# Recognition of a Synergistales protease by a nanobody

A surface that mixes carboxylates with nonpolar groups poses a chemical problem: a binder must cover the hydrophobic patches while leaving the charges paired or hydrated. The site studied here was such a surface, on a putative hydrogenase-specific protease from Synergistales.

Target sequence, possibly a single domain: MNVIVLGYGNPFRTDDGVGPVGAEAIVQWLEDEGHEVTTWIGQQLLPEVVLELEGKDLAIFVDASVEQYPECFRICEVLPSADLDGLNLHTCTPGWIMHLAMQMNVNVPKMIMITISGANFDFGDSLSKLCLERMNNALESFKKYFAHIF

Starting nanobody: QLQLQESGPGLVKPSETLSLTCTVSGGSLGSSMYYWSWIRQPPGKGLEWIGHILAGVLTKYNPSLKNRVTISVDTSKNQFSLKLSSVTAADTAVYYCARIDLETREITSRGQGTLVTVSS

Predicted complex (target, then binder):
Amino acid sequence: MNVIVLGYGNPFRTDDGVGPVGAEAIVQWLEDEGHEVTTWIGQQLLPEVVLELEGKDLAIFVDASVEQYPECFRICEVLPSADLDGLNLHTCTPGWIMHLAMQMNVNVPKMIMITISGANFDFGDSLSKLCLERMNNALESFKKYFAHIF
Amino acid sequence: QLQLQESGPGLVKPSETLSLTCTVSGGSLGSSMYYWSWIRQPPGKGLEWIGHILAGVLTKYNPSLKNRVTISVDTSKNQFSLKLSSVTAADTAVYYCARIDLETREITSRGQGTLVTVSS
């Protein structure tokens, strides 16, 4: 498949940097499985990301959350959202990106969101050990999810 | 002030393992912002990426070298290392360690380089 993996977050906020690092881990695994993979890294999603979706079979978004999920991560399919949740927050979400892509008649691939619960969001440039463990657990769960869906 | 310094033997015999160490001062090898990388320049040729480590845990290697390369970290000394096995004369090069920005993919700092000659 032709896959794009998008990792985002603020690398100066400890576990908020897990998006980019998690994205690289997903990319490495997908490449080892024989897929063609594009990597997109940023501190936050931007509207121009819509242009990166063109010609892709799958888009995977990787981010941190302050929310403490039961497994300390969540993997879900992205649904389009006209809700401008970031209207007052100045950020784009994957659902909003999907909605924008559909309005622009960009051929929208299947979109998956991997969210990892951060343990520490203080100032710091390295992931906590706990967040690295959560990231590894999310990666292993993603491998099973991927095999089930494809 | 970030500084990177390569160290290791300058002469390696064919079929043996080339081993280099990069000592980093003024930066953290566990940073989620940077690839800590090995690159080399054979005589009269361009730069070749060997591999890197990200966040102290994720390694990636040049596919043309993948079977022969190992990159590892010693966090207690703030050092990362290259091992390249089964060397031949084609592996003679100036070897650099480098810090590459994860987002921009640009070299932000590089060591002075160390010549490694593969010769009997």

Numbering runs sequentially along each chain and follows no antibody scheme. All structures and binding effects were computed, and none was measured.

At the start, the binder's CDR2 loop lay along the target helix carrying Val21, Glu24 and Glu31. CDR1 reached the target loops around Pro11 and Asp125, while CDR3 touched Glu24 and the strand residue Ile41. Each design was made from, and compared with, the best so far, called the parent.

## Ser28Thr/Met33Trp/Glu103Leu

In the binder's CDR1, Ser28 grazed target Ser126 and Met33 rested on Pro11 and Phe12; in CDR3, Glu103 lay against target Ile41. With these changes in place, predicted binding fell. Thr28 hydrogen-bonded to target Asp125, Trp33 exchanged Phe12 for Gln43, and Leu103 only brushed the strand. Poorer packing may have outweighed the new bond.

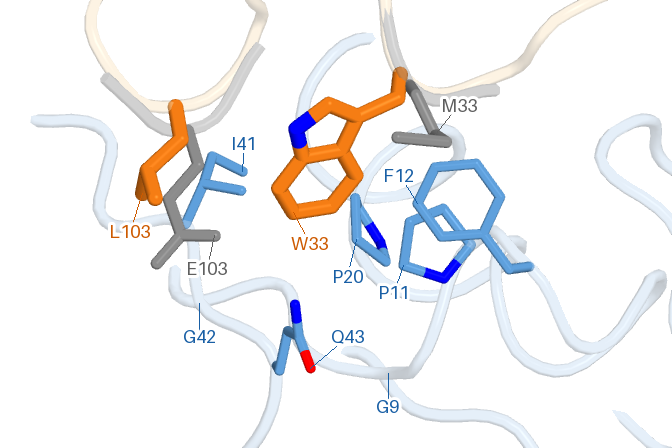
Met33Trp and Glu103Leu near target Pro11, Phe12, Ile41 and Gln43, with old side chains gray, new ones orange and target residues blue. Here and below, any dashes link polar atoms that lie close in one sampled model; the text follows the consensus of the predictions, so the two can differ.

## Ser32Asp/Tyr35Pro

Binder Ser32 shared a backbone hydrogen bond with target Asp125, while Tyr35 both covered and hydrogen-bonded to target Glu24. When the binder took on these changes, its predicted engagement was severely impaired. No reliable bound arrangement emerged. Charge repulsion near Asp125, loss of the ring and distortion by proline were all plausible causes.

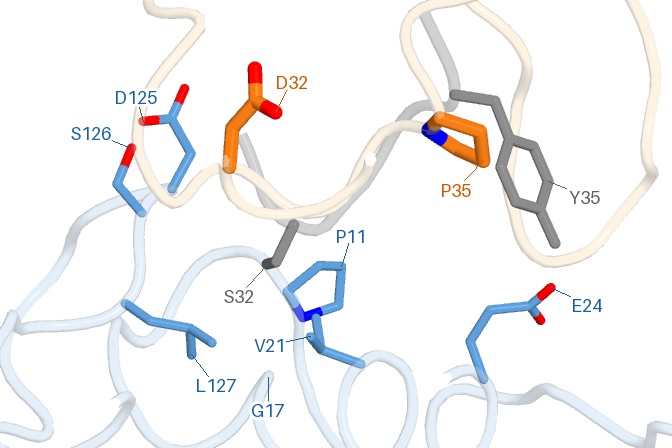
Ser32Asp and Tyr35Pro near target Pro11, Glu24 and Asp125.

## Leu54Asn/Ala55Leu

Both CDR2 residues sat against target Val21, and Leu54 also met Glu24. After these changes, the complex was predicted to form far less readily. The binder could not be placed with confidence. Making one position polar and its neighbour bulky may have spoiled the fit to the helix.

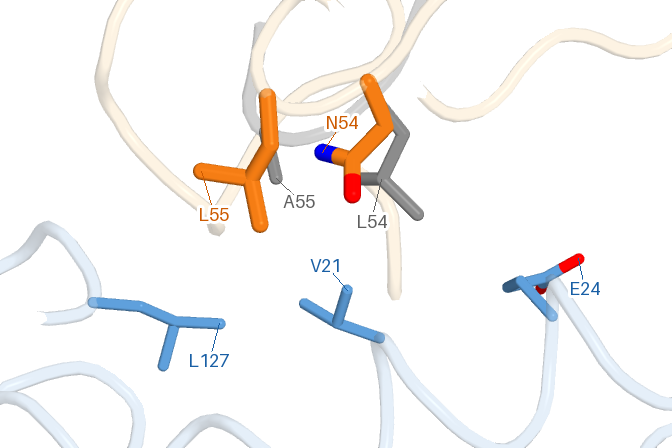
Leu54Asn and Ala55Leu near target Val21, Glu24 and Leu127.

## Thr59His

Thr59 of CDR2 hydrogen-bonded through its backbone to target Gln28. For Thr59His, predicted binding was about unchanged, and the parent was retained. Histidine made the same bond, which presumably depended little on the side chain.

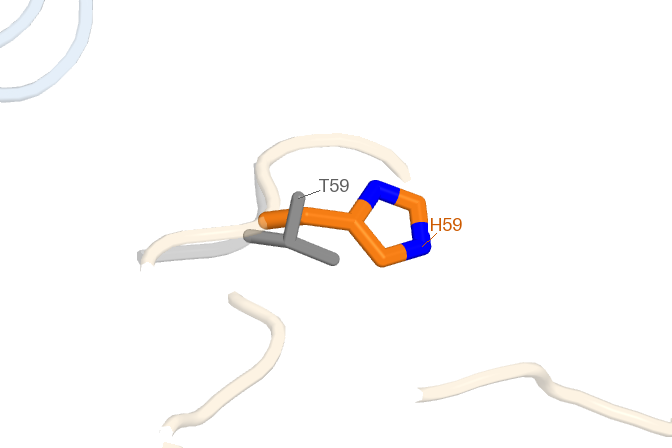
Thr59His, with no target residue close enough to be drawn.

## Met33Ala

The flexible side chain of binder Met33 lay on target Pro11 and Phe12. Checked in silico, Met33Ala looked like an upgrade, and it became the parent. Alanine kept both contacts, and binder Ser32 gained a hydrogen bond to the Pro11 backbone. The smaller residue probably let CDR1 settle against the target loop.

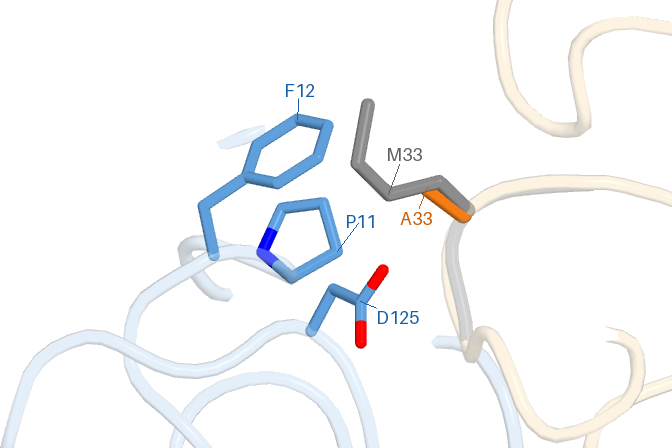
Met33Ala beside target Pro11, Phe12 and Asp125.

## Ser32Ala/Leu58Tyr/Leu102Pro

Binder Ser32 bonded to the backbones of target Pro11 and Asp125. Leu58 of CDR2 covered target Glu24 and Ala25, and Leu102 of CDR3 covered Glu24 and Ile41. The model indicated that these changes greatly weakened the interface.

Ala32 kept only its backbone bond to Asp125. Tyr58 met target Val21, Ala25 and Met135 and hydrogen-bonded to Asn136, while Pro102 retained only Ile41. Binder Arg105 also lost a salt bridge to Glu24, so withdrawal from that glutamate was a likely cost.

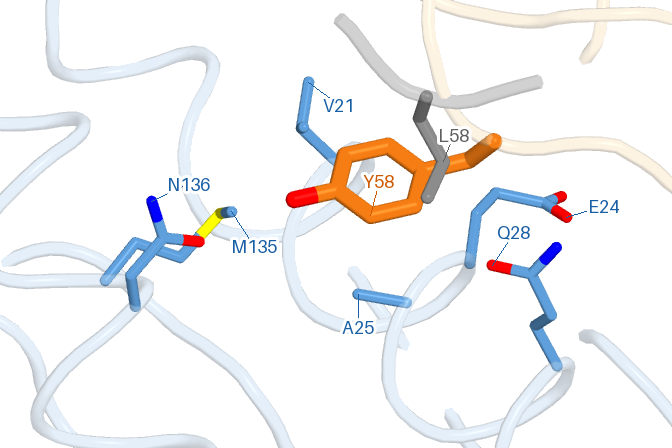
Leu58Tyr among target Val21, Glu24, Ala25, Met135 and Asn136.

## Tyr35Glu/Leu102Phe

Binder Tyr35 and Leu102 both contacted target Glu24, the leucine also reaching Ile41. With this pair of changes in place, predicted binding fell sharply. Phe102 kept the leucine's partners and added target Pro20, but Glu35 made no lasting contact. Replacing a ring with a carboxylate near Glu24 seemed the likelier cause, although neither change was isolated.

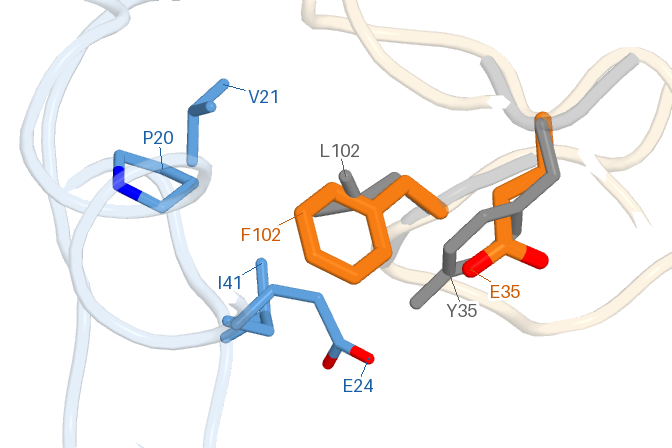
Tyr35Glu and Leu102Phe near target Pro20, Glu24 and Ile41.

## Gly30Glu/Ser31Arg/Tyr35Thr

In CDR1, the Gly30 backbone bonded to target Ser126, Ser31 grazed Asp125 and Ser126, and Tyr35 held Glu24. Once the binder took on these changes, its modelled engagement was greatly impaired.

Arg31 bonded to the backbone of target Leu127 and lay along Ser128, Lys129 and Leu132, while binder Ala33 and Tyr34 picked up Asp125. However, Glu30 scarcely reached Ser126, Thr35 lost contact, and binder Ser32 gave up its hydrogen bonds. The loop had apparently shifted, with new contacts that did not repay the old.

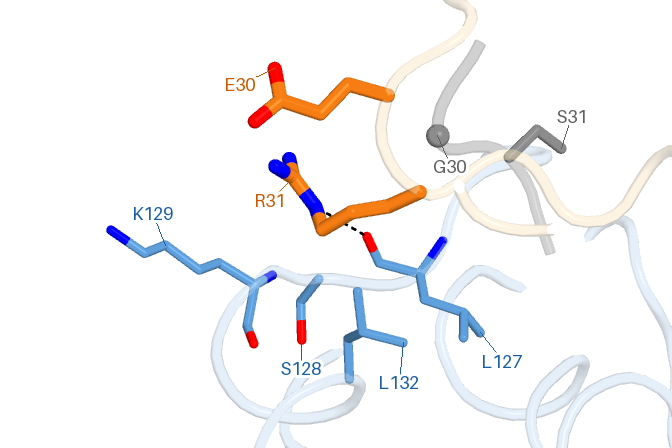
Gly30Glu and Ser31Arg near target Leu127, Ser128, Lys129 and Leu132, with the old binder laid onto the new pose.

## Ser32Ala/Tyr35Phe/Lys60Arg

Binder Ser32 hydrogen-bonded to target Pro11 and Asp125, and Tyr35 to Glu24; Lys60 of CDR2 formed a salt bridge with target Glu31. After these changes, the complex was expected to form more readily, and all three were carried forward.

Ala32 nestled against target Pro11 and Gly17 and kept its backbone bond to Asp125. Phe35 still covered Glu24, and Arg60 kept the salt bridge while leaning on target Gln28. Elsewhere, binder Ser28 bonded to Ser126 and Leu102 reached Pro20. Closer packing may have compensated for the missing hydroxyls, but no single change could be credited.

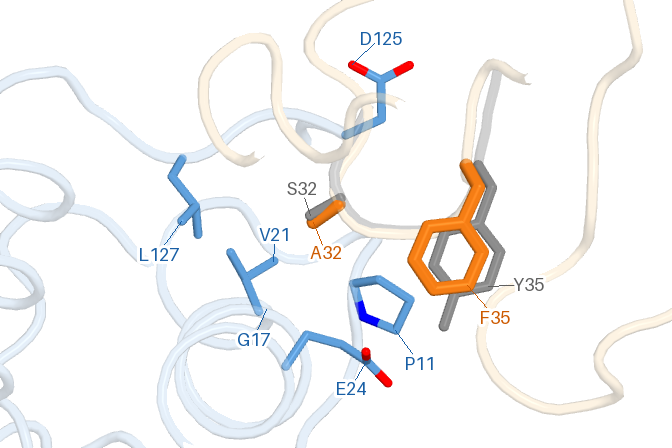
Ser32Ala and Tyr35Phe near target Pro11, Gly17, Glu24 and Asp125.

## Phe35Tyr/Arg60His/Leu102Gly

Binder Phe35 rested on target Glu24, Arg60 engaged Gln28 and Glu31, and Leu102 covered Pro20 and Glu24. For this design, predicted binding was much weaker than the parent's. Tyr35 recovered its hydrogen bond, but His60 offered Glu31 only a hydrogen bond, and Gly102 merely skimmed target Ile41. Losing both a charge pair and a hydrophobic side chain probably dominated.

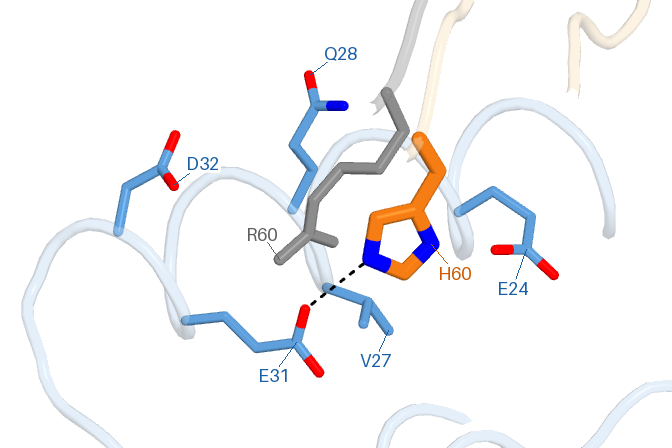
Arg60His near target Gln28, Glu31 and Asp32.

## Ala55Gly

The methyl group of binder Ala55 sat on target Val21. Checked in silico, Ala55Gly looked like a downgrade. Glycine lost that contact and only grazed target Leu132. The methyl probably filled a useful space, and its removal may also have loosened CDR2.

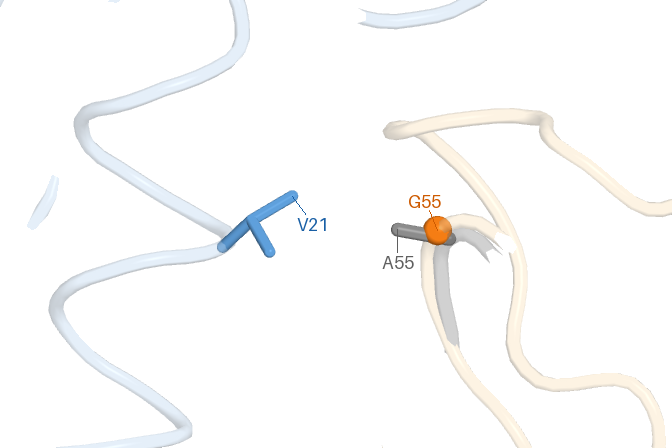
Ala55Gly beside target Val21.

## Tyr34Asn/Ala55Val

Binder Tyr34 lightly touched target Phe12, and Ala55 rested on Val21. According to the model, these changes weakened the interface severely. Neither new residue held a steady contact, and binder Leu54 left Glu24, although binder Val57 now reached Val21. The branched side chain at 55 may have been too large, or Tyr34 may have supported the shape of CDR1.

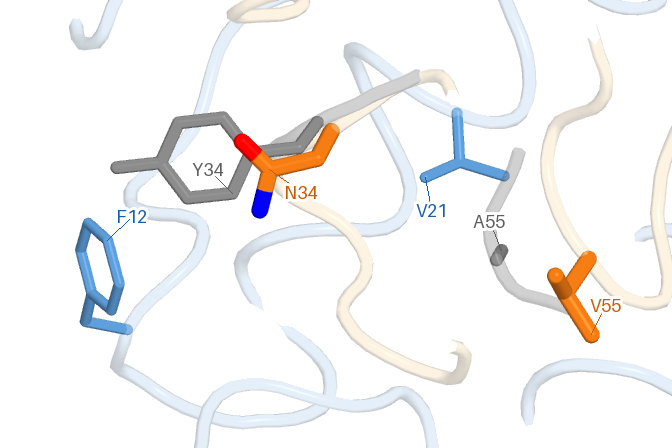
Tyr34Asn and Ala55Val near target Phe12 and Val21.

## Ala33Leu

Binder Ala33 contacted target Pro11 and Phe12. With Ala33Leu in place, computed binding fell. Leucine kept both partners, but binder Ser28, Ala32 and Leu102 lost target Ser126, Pro11 and Pro20, respectively. As with methionine, extra bulk here seemed to hinder contacts elsewhere.

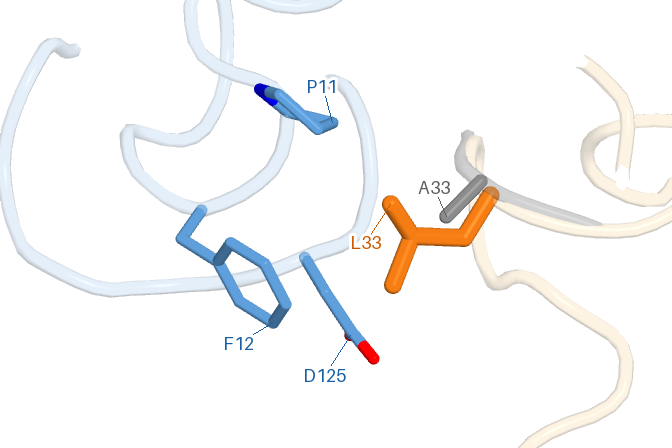
Ala33Leu beside target Pro11, Phe12 and Asp125.

## Gly30Thr/Glu106Lys

Binder Gly30 bonded through its backbone to target Ser126, whereas Glu106 of CDR3 had no persistent partner on the target. When the binder took on these changes, its predicted engagement was enhanced, and this design became the parent.

Thr30 kept the backbone bond and added a side-chain bond to Ser126, while binder Ser28 lost its own. Lys106 remained out of steady contact. The threonine offered the more direct explanation, but the charge reversal could have helped at a distance from this acidic site.

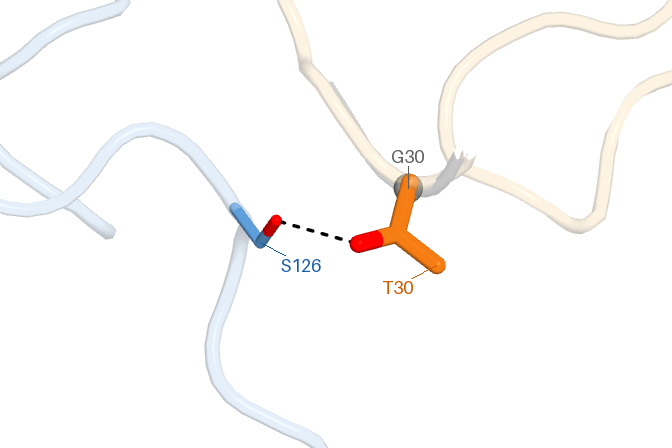
Gly30Thr beside target Ser126.

## Leu102Asn

Binder Leu102 lay across target Pro20 and Glu24. After Leu102Asn, the complex was predicted to form less readily. Asparagine only brushed these residues and Ile41, and binder Arg60 lost its contact with Gln28 and a salt bridge to target Asp32. A polar amide was apparently a poor substitute for the leucine's hydrocarbon surface.

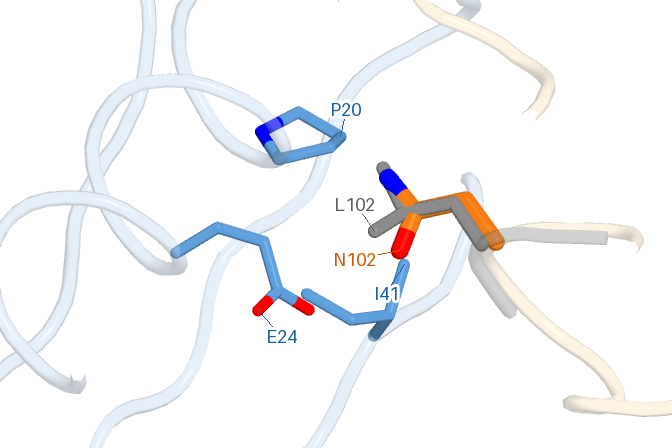
Leu102Asn near target Pro20, Glu24 and Ile41.

## Ser28Asp/Leu58Ile

Binder Ser28 skimmed target Asp125 and Ser126, and Leu58 covered Glu24 and Ala25. The prediction for this pair was weaker binding than the parent's. Asp28 hydrogen-bonded to Ser126 but brought its negative charge close to Asp125. Ile58 exchanged Glu24 for Val21, and binder Arg60 again lost Gln28 and Asp32. Repulsion, altered packing or both could have been responsible.

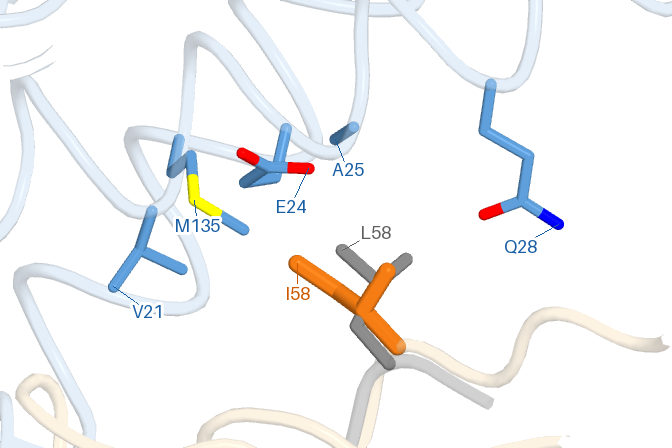
Leu58Ile near target Val21, Glu24 and Ala25.

## Leu54Phe/Glu103Met/Arg105Tyr

Binder Leu54 met target Val21 and Glu24; in CDR3, Glu103 lay on Ile41 and Arg105 formed a salt bridge with Glu24. Checked in silico, the combination looked like a large downgrade. Phe54 and Met103 kept the old partners, with Met103 adding target Gly42, but Tyr105 hardly reached Glu24. Binder Arg60 and Leu102 also shed contacts. The broken charge pair was a plausible cause, as was crowding by the new ring at 54.

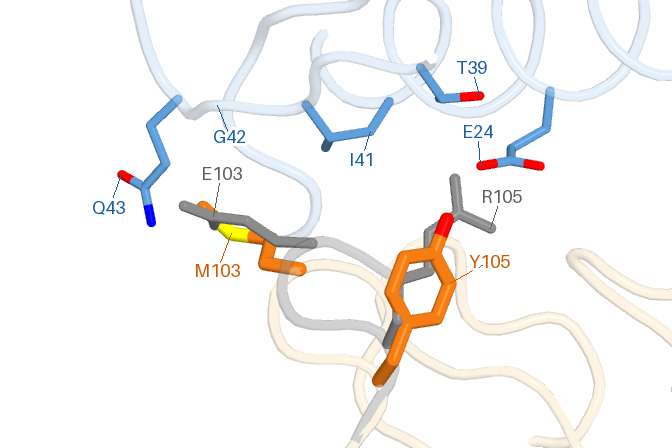
Glu103Met and Arg105Tyr near target Glu24, Ile41 and Gly42.

## Ser28Thr

Binder Ser28 made only glancing contact with target Asp125 and Ser126. The model indicated that Ser28Thr left the interface about as strong as before, and the parent was retained. Threonine lay against Asp125 and hydrogen-bonded to it, so the added contacts did not explain the level result.

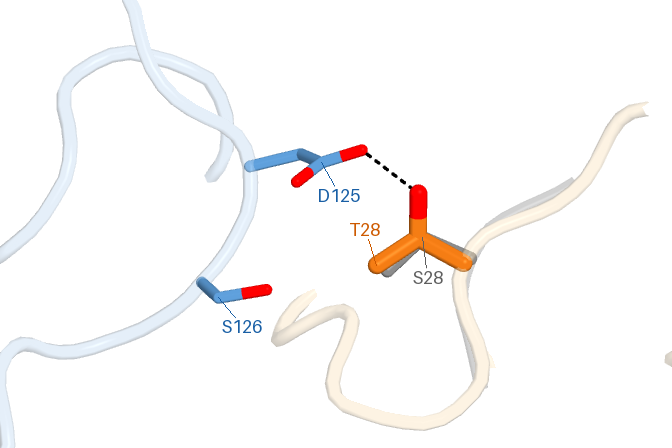
Ser28Thr beside target Asp125 and Ser126.

## The resulting interface

The best design carried Gly30Thr/Ser32Ala/Met33Ala/Tyr35Phe/Lys60Arg/Glu106Lys. It was predicted to bind far better than the starting nanobody, through a confidently modelled interface.

Final sequence: QLQLQESGPGLVKPSETLSLTCTVSGGSLTSAAYFWSWIRQPPGKGLEWIGHILAGVLTRYNPSLKNRVTISVDTSKNQFSLKLSSVTAADTAVYYCARIDLETRKITSRGQGTLVTVSS

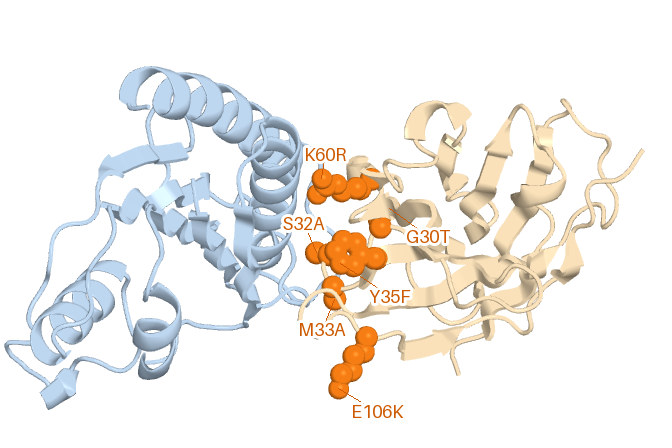
The whole final complex, with the target pale blue, the binder pale orange and side chains that differ from the start as orange spheres.

The predictions favored small binder residues where the fit appeared close. Alanine outperformed methionine and leucine at 33, against target Pro11 and Phe12, and outperformed glycine at 55, against Val21. Ala32 and Thr30 hydrogen-bonded to the target's Asp125–Ser126 loop, although each arrived alongside other changes.

Around target Glu24, the predictions favored an aromatic ring at binder position 35 and leucines at 54, 58 and 102, with Arg105 pairing the charge. Of these, only Leu102 was tested alone. Farther along the helix, the long cationic side chain of binder Arg60 suited target Glu31 and Asp32. Binder positions 28 and 59 tolerated threonine and histidine, respectively.

Single changes argued against bulk at 33, glycine at 55 and a polar amide at 102. Less directly, predictions for combined changes argued against enlarging 55, removing the ring at 35 or the positive charges at 60 and 105, and placing carboxylates near target Glu24 or Asp125.